Our target is an acyl carrier protein from Pseudoalteromonas, or possibly one domain of it: MKNKQIIKELILIQNPSVDLSNEADFSSSFAELGLDSIDVMTIVLKIKRELGIDINDEQLSKLGTVSELIEFLDNK

Our starting binder is a nanobody of 113 residues: DVQLVESGGGLVQPGGSLRLSCAASESISSVSFMAWYRQGPGEQRELVAVIAKSGTGFYADSVKGRFTISRDNAKNMVYLLMSNLRPEDTAVYYCNRLDGPPWGQGTQVTVSS

Folding the sequences together gives this model.
């Protein structure tokens, strides 16, 4: 997955205590990982700035996990 | 560029309420996220609330339960209803798209006893 490493980095910059060391963690919800709603909005902002990819609210409502986010970005 | 004009700030006592308004010069109906930011004295600008096109609101923990963001796409307006205001809410408040510039002049909110 082309975007896995950059997304992992963005999340860890936003909250360094998030644990993404296991593959199962990528299937956890953002809240279960300790990312509140402002954290998620900040990550969406950084994705636009670094990758040039907009995520609208309809798309975001379907992206509940880190793996879903990565898959969405890889299909762009 | 979309121009954004904030208004509705003022001096209010602790526990009071204010409604901030944000008028956009162009349609915001297609904008996925609109936001309110604030900058207190000597502080960096911080994200306070975000509203999705669907109407779902997202809030910083410091304002959750006290502030309500809303949007009226037909009028190209975004609002921030602030209740139970505290001195710590004193700041210049800015409305924008989620991803920043350009910034308006903001509207000053001062909460003082």
């Amino acid at each position: 997955m082309k975007n896995k490493q950059i997304i992992k980095e963005l999340i860890l910059i936003q909250n360094p205590s998030v644990d993404l060391s296991n593959e199962a963690d990528f299937s956890s919800s953002f809240a279960e990982l300790g990312l509140d709603s402002i954290d998620v909005m900040t990550i969406v902002l950084k994705i636009k700035r670094e990758l040039g990819i907009d995520i609208n609210d309809e798309q975001l409502s379907k992206l509940g996990t880190v793996s879903e986010l990565i898959e969405f970005l890889d299909n762009k | 560029d979309v121009q954004l004009v904030e208004s509705g700030g003022g001096l209010v006592q602790p526990g009071g309420s204010l409604r901030l308004s944000c008028a956009a010069s162009e349609s915001i109906s297609s904008v996925s996220f609109m936001a309110w930011y604030r900058q207190g004295p000597g502080e960096q600008r911080e994200l306070v609330a975000v509203i999705a096109k669907s109407g779902t609101g997202f809030y910083a923990d410091s304002v959750k339960g006290r502030f309500t963001i809303s949007r009226d796409n037909a009028k190209n307006m975004v609002y921030l209803l602030m209740s139970n205001l505290r001195p710590e809410d004193t700041a210049v408040y800015y409305c924008n798209r989620l991803d920043g510039p350009p910034w308006g002049q903001g509207t000053q909110v001062t909460v003082s006893s």

The site is mostly helical. The target offers nonpolar I38, M41 and L45, with S37 and acidic D36 at one end, basic K48 and R49 at the other, and a nearby stretch from D54 to D57. At the outset, the binder's F33, L47, V50, F58 and L98 cover the nonpolar patch, and its D99 pairs with target K48. Numbering is sequential along each chain, without any antibody scheme.

Every structure and every change in binding here is a computed prediction, and none has been checked by measurement. Each candidate is built on the current lead and compared with it.

We begin with S32Q in CDR1 and A52N in CDR2. Binder S32 rests against target N56, and A52 against target D57. Predicted affinity goes down, so we keep the starting design. The model cannot place this candidate reliably. Both side chains grow and may fit poorly, but we cannot separate their effects.

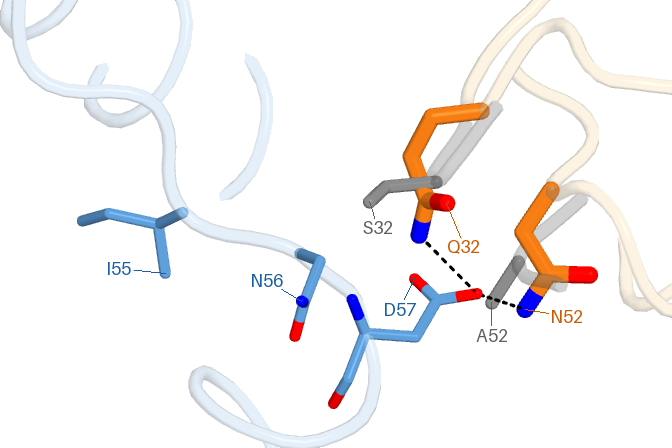
S32Q and A52N near target I55, N56 and D57, with old side chains gray, new ones orange and target residues blue. In every panel, a dashed line is a polar contact in that particular model; a bond that most other predictions lack is treated as absent in the text.

Next come A52V and, in CDR3, L98P. Binder A52 touches target D57, while L98 lies on target M41 and L45. Binding-wise, this variant is predicted to be about unchanged, and the current lead stays. Valine still meets D57. Proline touches target L45 and K48, with a backbone hydrogen bond to R49, and binder F33 and L47 pick up contacts. Gains and losses may simply cancel.

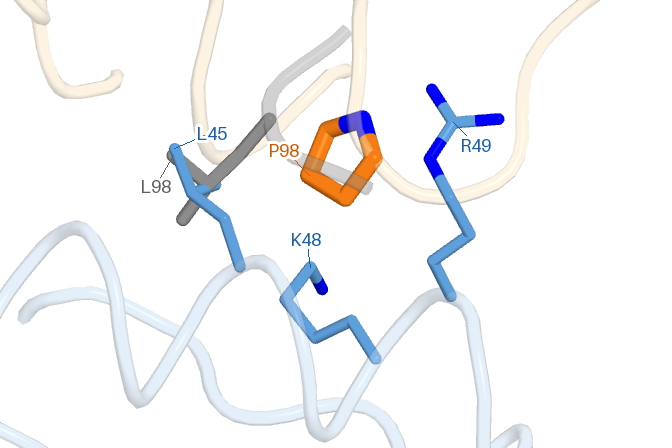
L98P beside target L45, K48 and R49, with the old binder laid onto the new pose.

Now take S54K in CDR2 with D99F in CDR3. Binder S54 only grazes target D57, whereas D99 forms a salt bridge with target K48. Introducing this pair is predicted to lower affinity, and we leave it behind. No trustworthy pose emerges. Giving up the salt bridge is a plausible cost, though the lysine could also contribute.

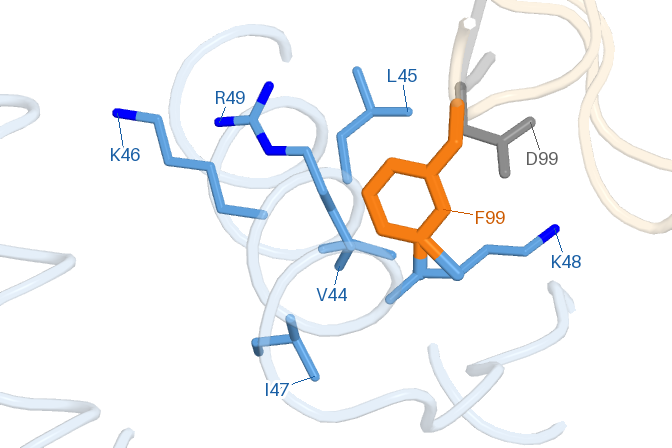
D99F beside the target stretch from V44 to R49.

Within CDR2, we try A52R and F58Y. Binder A52 touches target D57, and F58 lies against target S37 and M41. Predicted affinity goes up, and this candidate becomes the current lead. The pose shifts. Arginine reaches along target M41, N56 and D57, forms salt bridges with D54 and D57, and hydrogen-bonds to the backbone of I55. Tyrosine keeps the ring's contacts and adds a hydrogen bond to D57. Elsewhere, binder S32 gains a hydrogen bond to target K48, F33 meets target L45, and V50 meets target I38. Positive charge and hydrogen-bond donors seem to suit this acidic stretch, though the two edits share the credit.

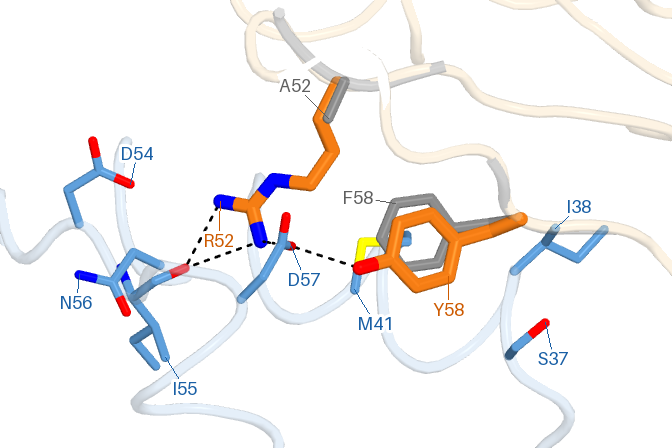
A52R and F58Y with target S37, M41 and D54 to D57, the old binder laid onto the new pose.

We turn to F33L in CDR1, where the binder's ring sits against target L45. In binding terms, the variant is predicted to be severely impaired, so F33 stays. Its position on the target becomes uncertain. Leucine is also nonpolar, which suggests that the ring's size or flat shape matters.

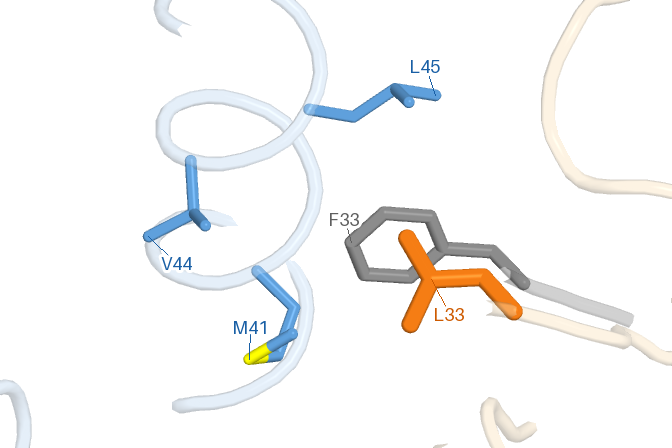
F33L near target M41, V44 and L45.

P101E changes a CDR3 proline that has no lasting contact with the target. Introducing it is predicted to raise affinity, and we carry it into the current lead. The glutamate has no lasting contact either, so the contacts do not explain this gain.

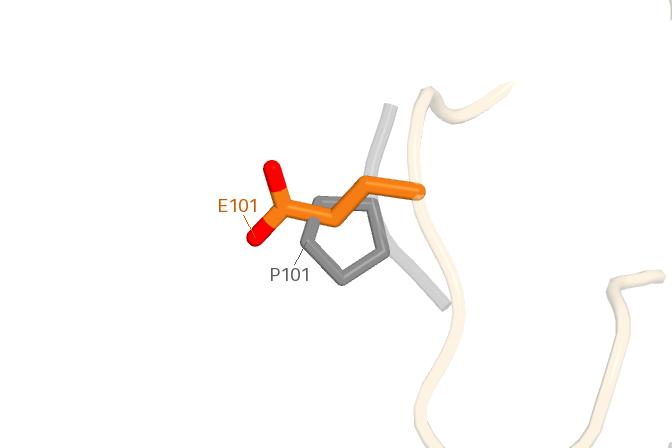
P101E, with no target residue close enough to be drawn.

Consider S32E with R52H. Binder S32 hydrogen-bonds to target K48, and R52 bridges target D54 and D57. Predicted affinity falls sharply, and neither edit is kept. The model finds no convincing arrangement. Histidine is shorter than arginine and mostly uncharged, so it probably cannot maintain those bridges, but the glutamate's part is unknown.

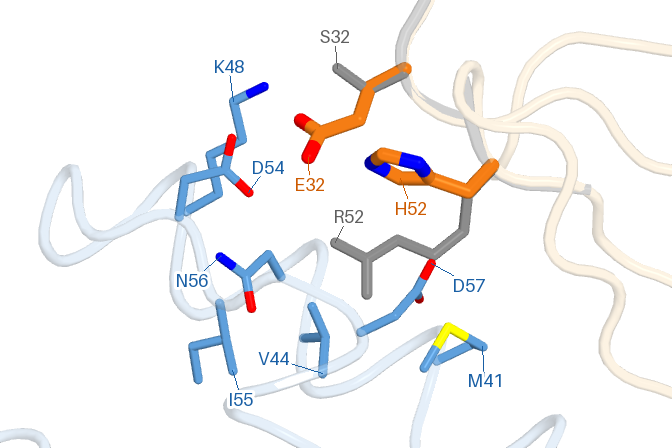
R52H and S32E near target K48, D54 and D57, with the variant laid onto the earlier design's pose.

The next candidate combines S32W with T56S in CDR2. Binder S32 has its bond to target K48, while T56 touches and hydrogen-bonds to target D57. As for binding, the prediction is much worse, and the current lead stands. There is no dependable pose to inspect. Tryptophan may be too bulky for a serine's place, although this pair alone cannot tell us.

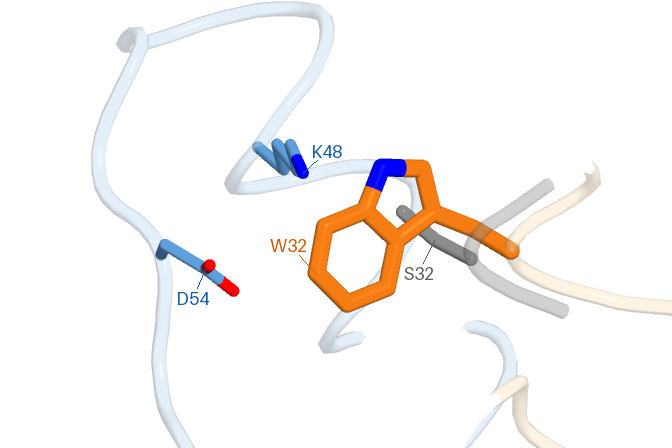
S32W near target K48 and D54.

Here is S54N by itself. In the current lead, binder S54 hydrogen-bonds to target D57. Introducing asparagine is predicted to lower affinity greatly, so we keep serine. The model loses confidence in the placement. Asparagine can donate hydrogen bonds too, so the short reach of serine's hydroxyl may be what fits.

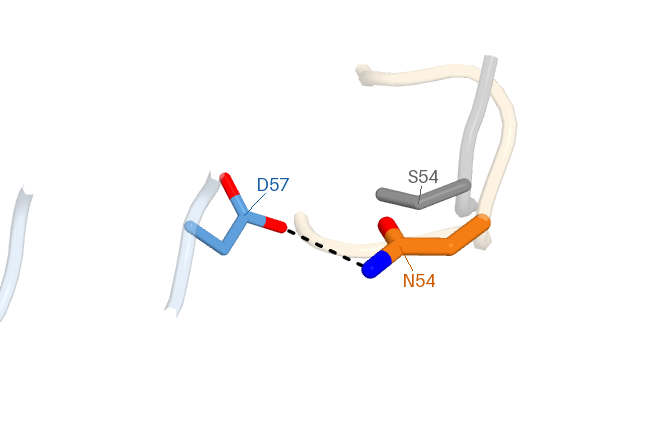
S54N beside target D57.

Now R52K and S54K go in together. Both original binder residues bond to target D57, and R52 also engages target D54 and the I55 backbone. Predicted affinity is far down, and we discard the pair. No reliable complex forms in the model. Positive charge alone is evidently insufficient: lysine lacks arginine's broad, forked set of donors, and it may also be too long to replace serine.

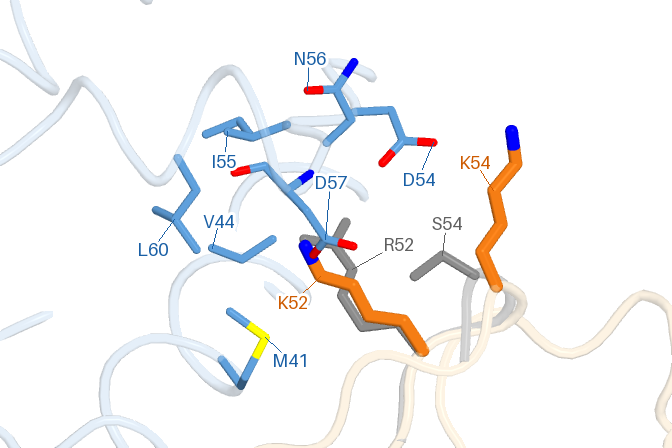
R52K and S54K near target M41 and D54 to D57, with the variant laid onto the earlier design's pose.

R52D alters only that binder arginine, with its salt bridges to target D54 and D57. Binding-wise, the variant is predicted to be heavily impaired, and R52 remains. The aspartate sits against target D57, negative beside negative, and the pose shifts. Binder F33 leaves target L45 for N56 and D57, and binder K53 gains a backbone bond to D57, while the S32 bond to target K48 and the V50 contact with target I38 disappear. Trading attraction for repulsion probably unsettles the whole interface.

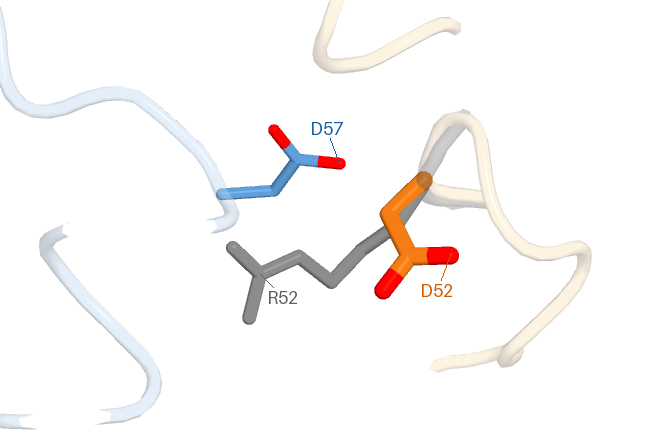
R52D beside target D57, with the old binder laid onto the new pose.

We next pair F33I with Y59S in CDR2. Binder F33 leans on target L45, and Y59 hydrogen-bonds through its backbone to target S37. Introducing these edits is predicted to cut affinity steeply, so neither goes forward. The pose is unresolved. Given what leucine does at position 33, losing the ring is a likely cause, but it is not isolated here.

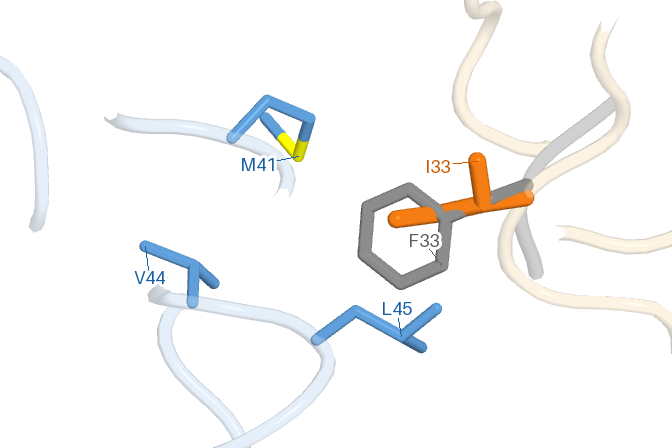
F33I near target M41, V44 and L45.

L98R replaces the binder's CDR3 leucine, which rests on target L45. Predicted affinity drops a long way, and leucine stays. The arginine merely brushes target K48. Binder R52 gains contact with target D57, but V50 loses target I38 and T56 no longer nestles against D57. A positive side chain probably suits neither the nonpolar L45 nor the basic residues near it.

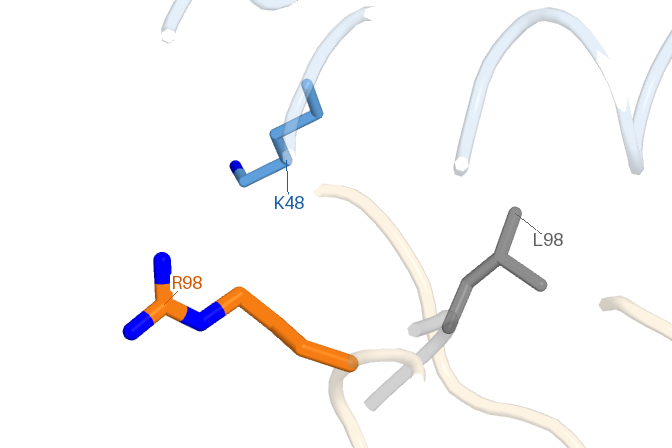
L98R near target K48, with the old binder laid onto the new pose.

Back in CDR2, S54E replaces the binder serine that hydrogen-bonds to target D57. In binding terms, this variant is predicted to be impaired, and the current lead holds. Glutamate finds no stable partner. Binder R52 gains contact with target D57 and A60 with target I38, but R52 loses its bridge to target D54. As with asparagine, a longer side chain seems a poor substitute, and this one brings negative charge toward an acidic patch.

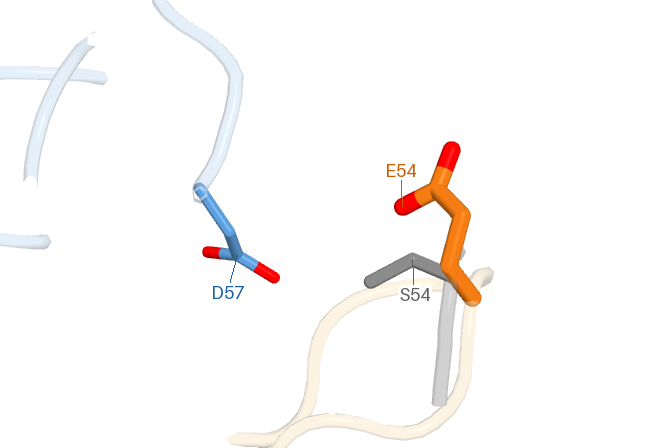
S54E near target D57.

Y59A trims the binder tyrosine whose backbone bonds to target S37. Introducing it is predicted to raise affinity, and this candidate becomes the current lead. Alanine keeps the bond, which needs no particular side chain. Binder A60 now meets target I38, and R52 lies against target D57. Removing the ring may let this segment settle closer, but those contacts also appear with S54E, so they are an incomplete explanation.

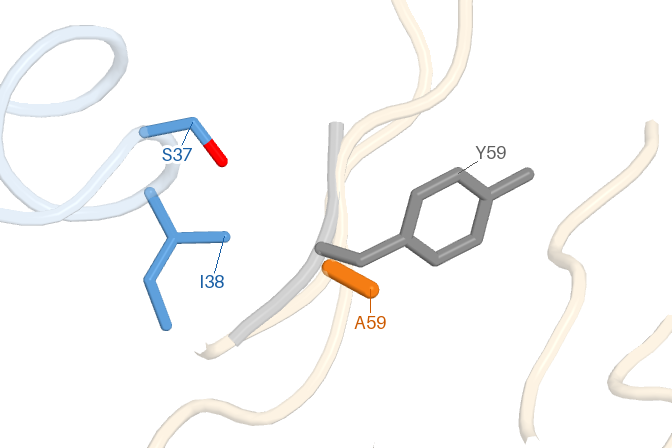
Y59A near target S37 and I38.

Then we have R52T with L98M. Binder R52 ties to target D57 and the I55 backbone, and L98 touches target L45. Predicted affinity is sharply down, and both edits are dropped. The model offers no credible docking. Threonine lacks arginine's reach and charge, a likely cost, while methionine's own effect remains unknown.

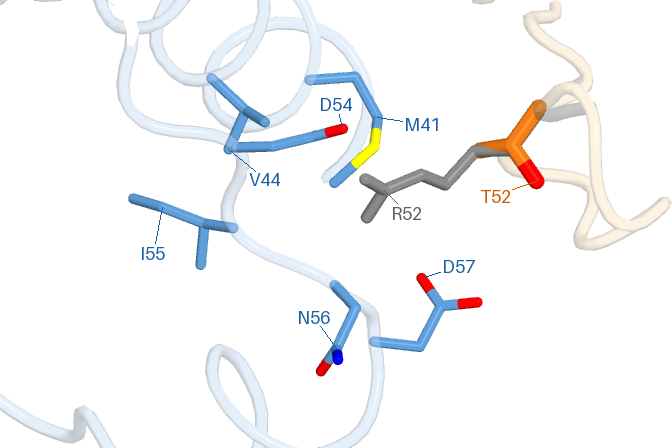
R52T near target M41 and D54 to D57, with the variant laid onto the earlier design's pose.

T56S now comes alone, at the binder threonine that touches and hydrogen-bonds to target D57. Binding-wise, it is predicted to be essentially unchanged, so the current lead stays. Serine keeps the hydrogen bond and loses the snug contact, suggesting that the hydroxyl matters more than the methyl. It also points to tryptophan as the likelier problem in the earlier pairing with S32W.

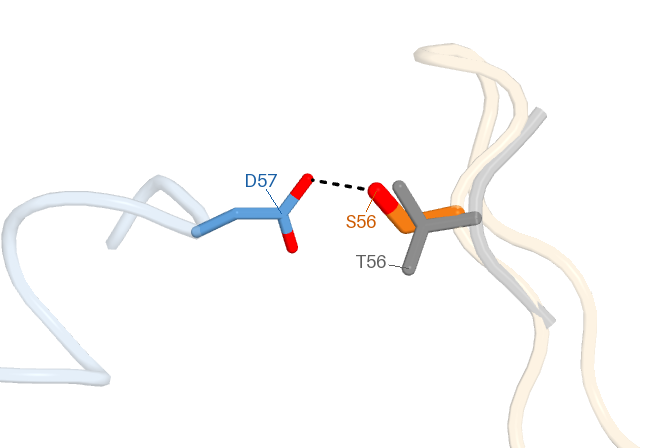
T56S beside target D57.

The best design overall carries A52R, F58Y, Y59A and P101E. It is predicted to bind far better than the start, with moderate confidence in the modelled interface.

Its sequence is: DVQLVESGGGLVQPGGSLRLSCAASESISSVSFMAWYRQGPGEQRELVAVIRKSGTGYAADSVKGRFTISRDNAKNMVYLLMSNLRPEDTAVYYCNRLDGEPWGQGTQVTVSS

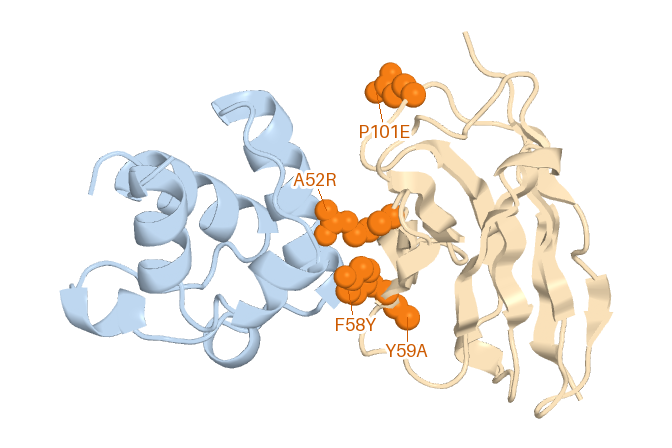
The whole final complex, with the target pale blue, the binder pale orange and side chains that differ from the start as orange spheres.

So what does this target want? Above all, the predictions favor surrounding target D57 with hydrogen-bond donors. On the binder, that means arginine at 52, which also grips the target's I55 backbone, serine at 54, a small hydroxyl side chain at 56, and tyrosine at 58.

They also favor nonpolar cover for the target's helical face: binder F33 and L98 on target L45, V50 and Y58 on target M41, and L47, V50 and A60 on target I38. At the edges, binder S32 bonds to target K48 and D99 now pairs with target R49, though neither is edited alone. Alanine is preferred to tyrosine at binder position 59, where the backbone does the bonding, and glutamate at 101 helps for reasons the contacts leave open.

The predictions argue against acidic side chains facing target D57, longer replacements for binder S54, leucine in place of the ring at 33, and arginine at 98. Once binder R52 is in place, every candidate that replaces it is predicted to bind far worse, so keep that arginine and build around it.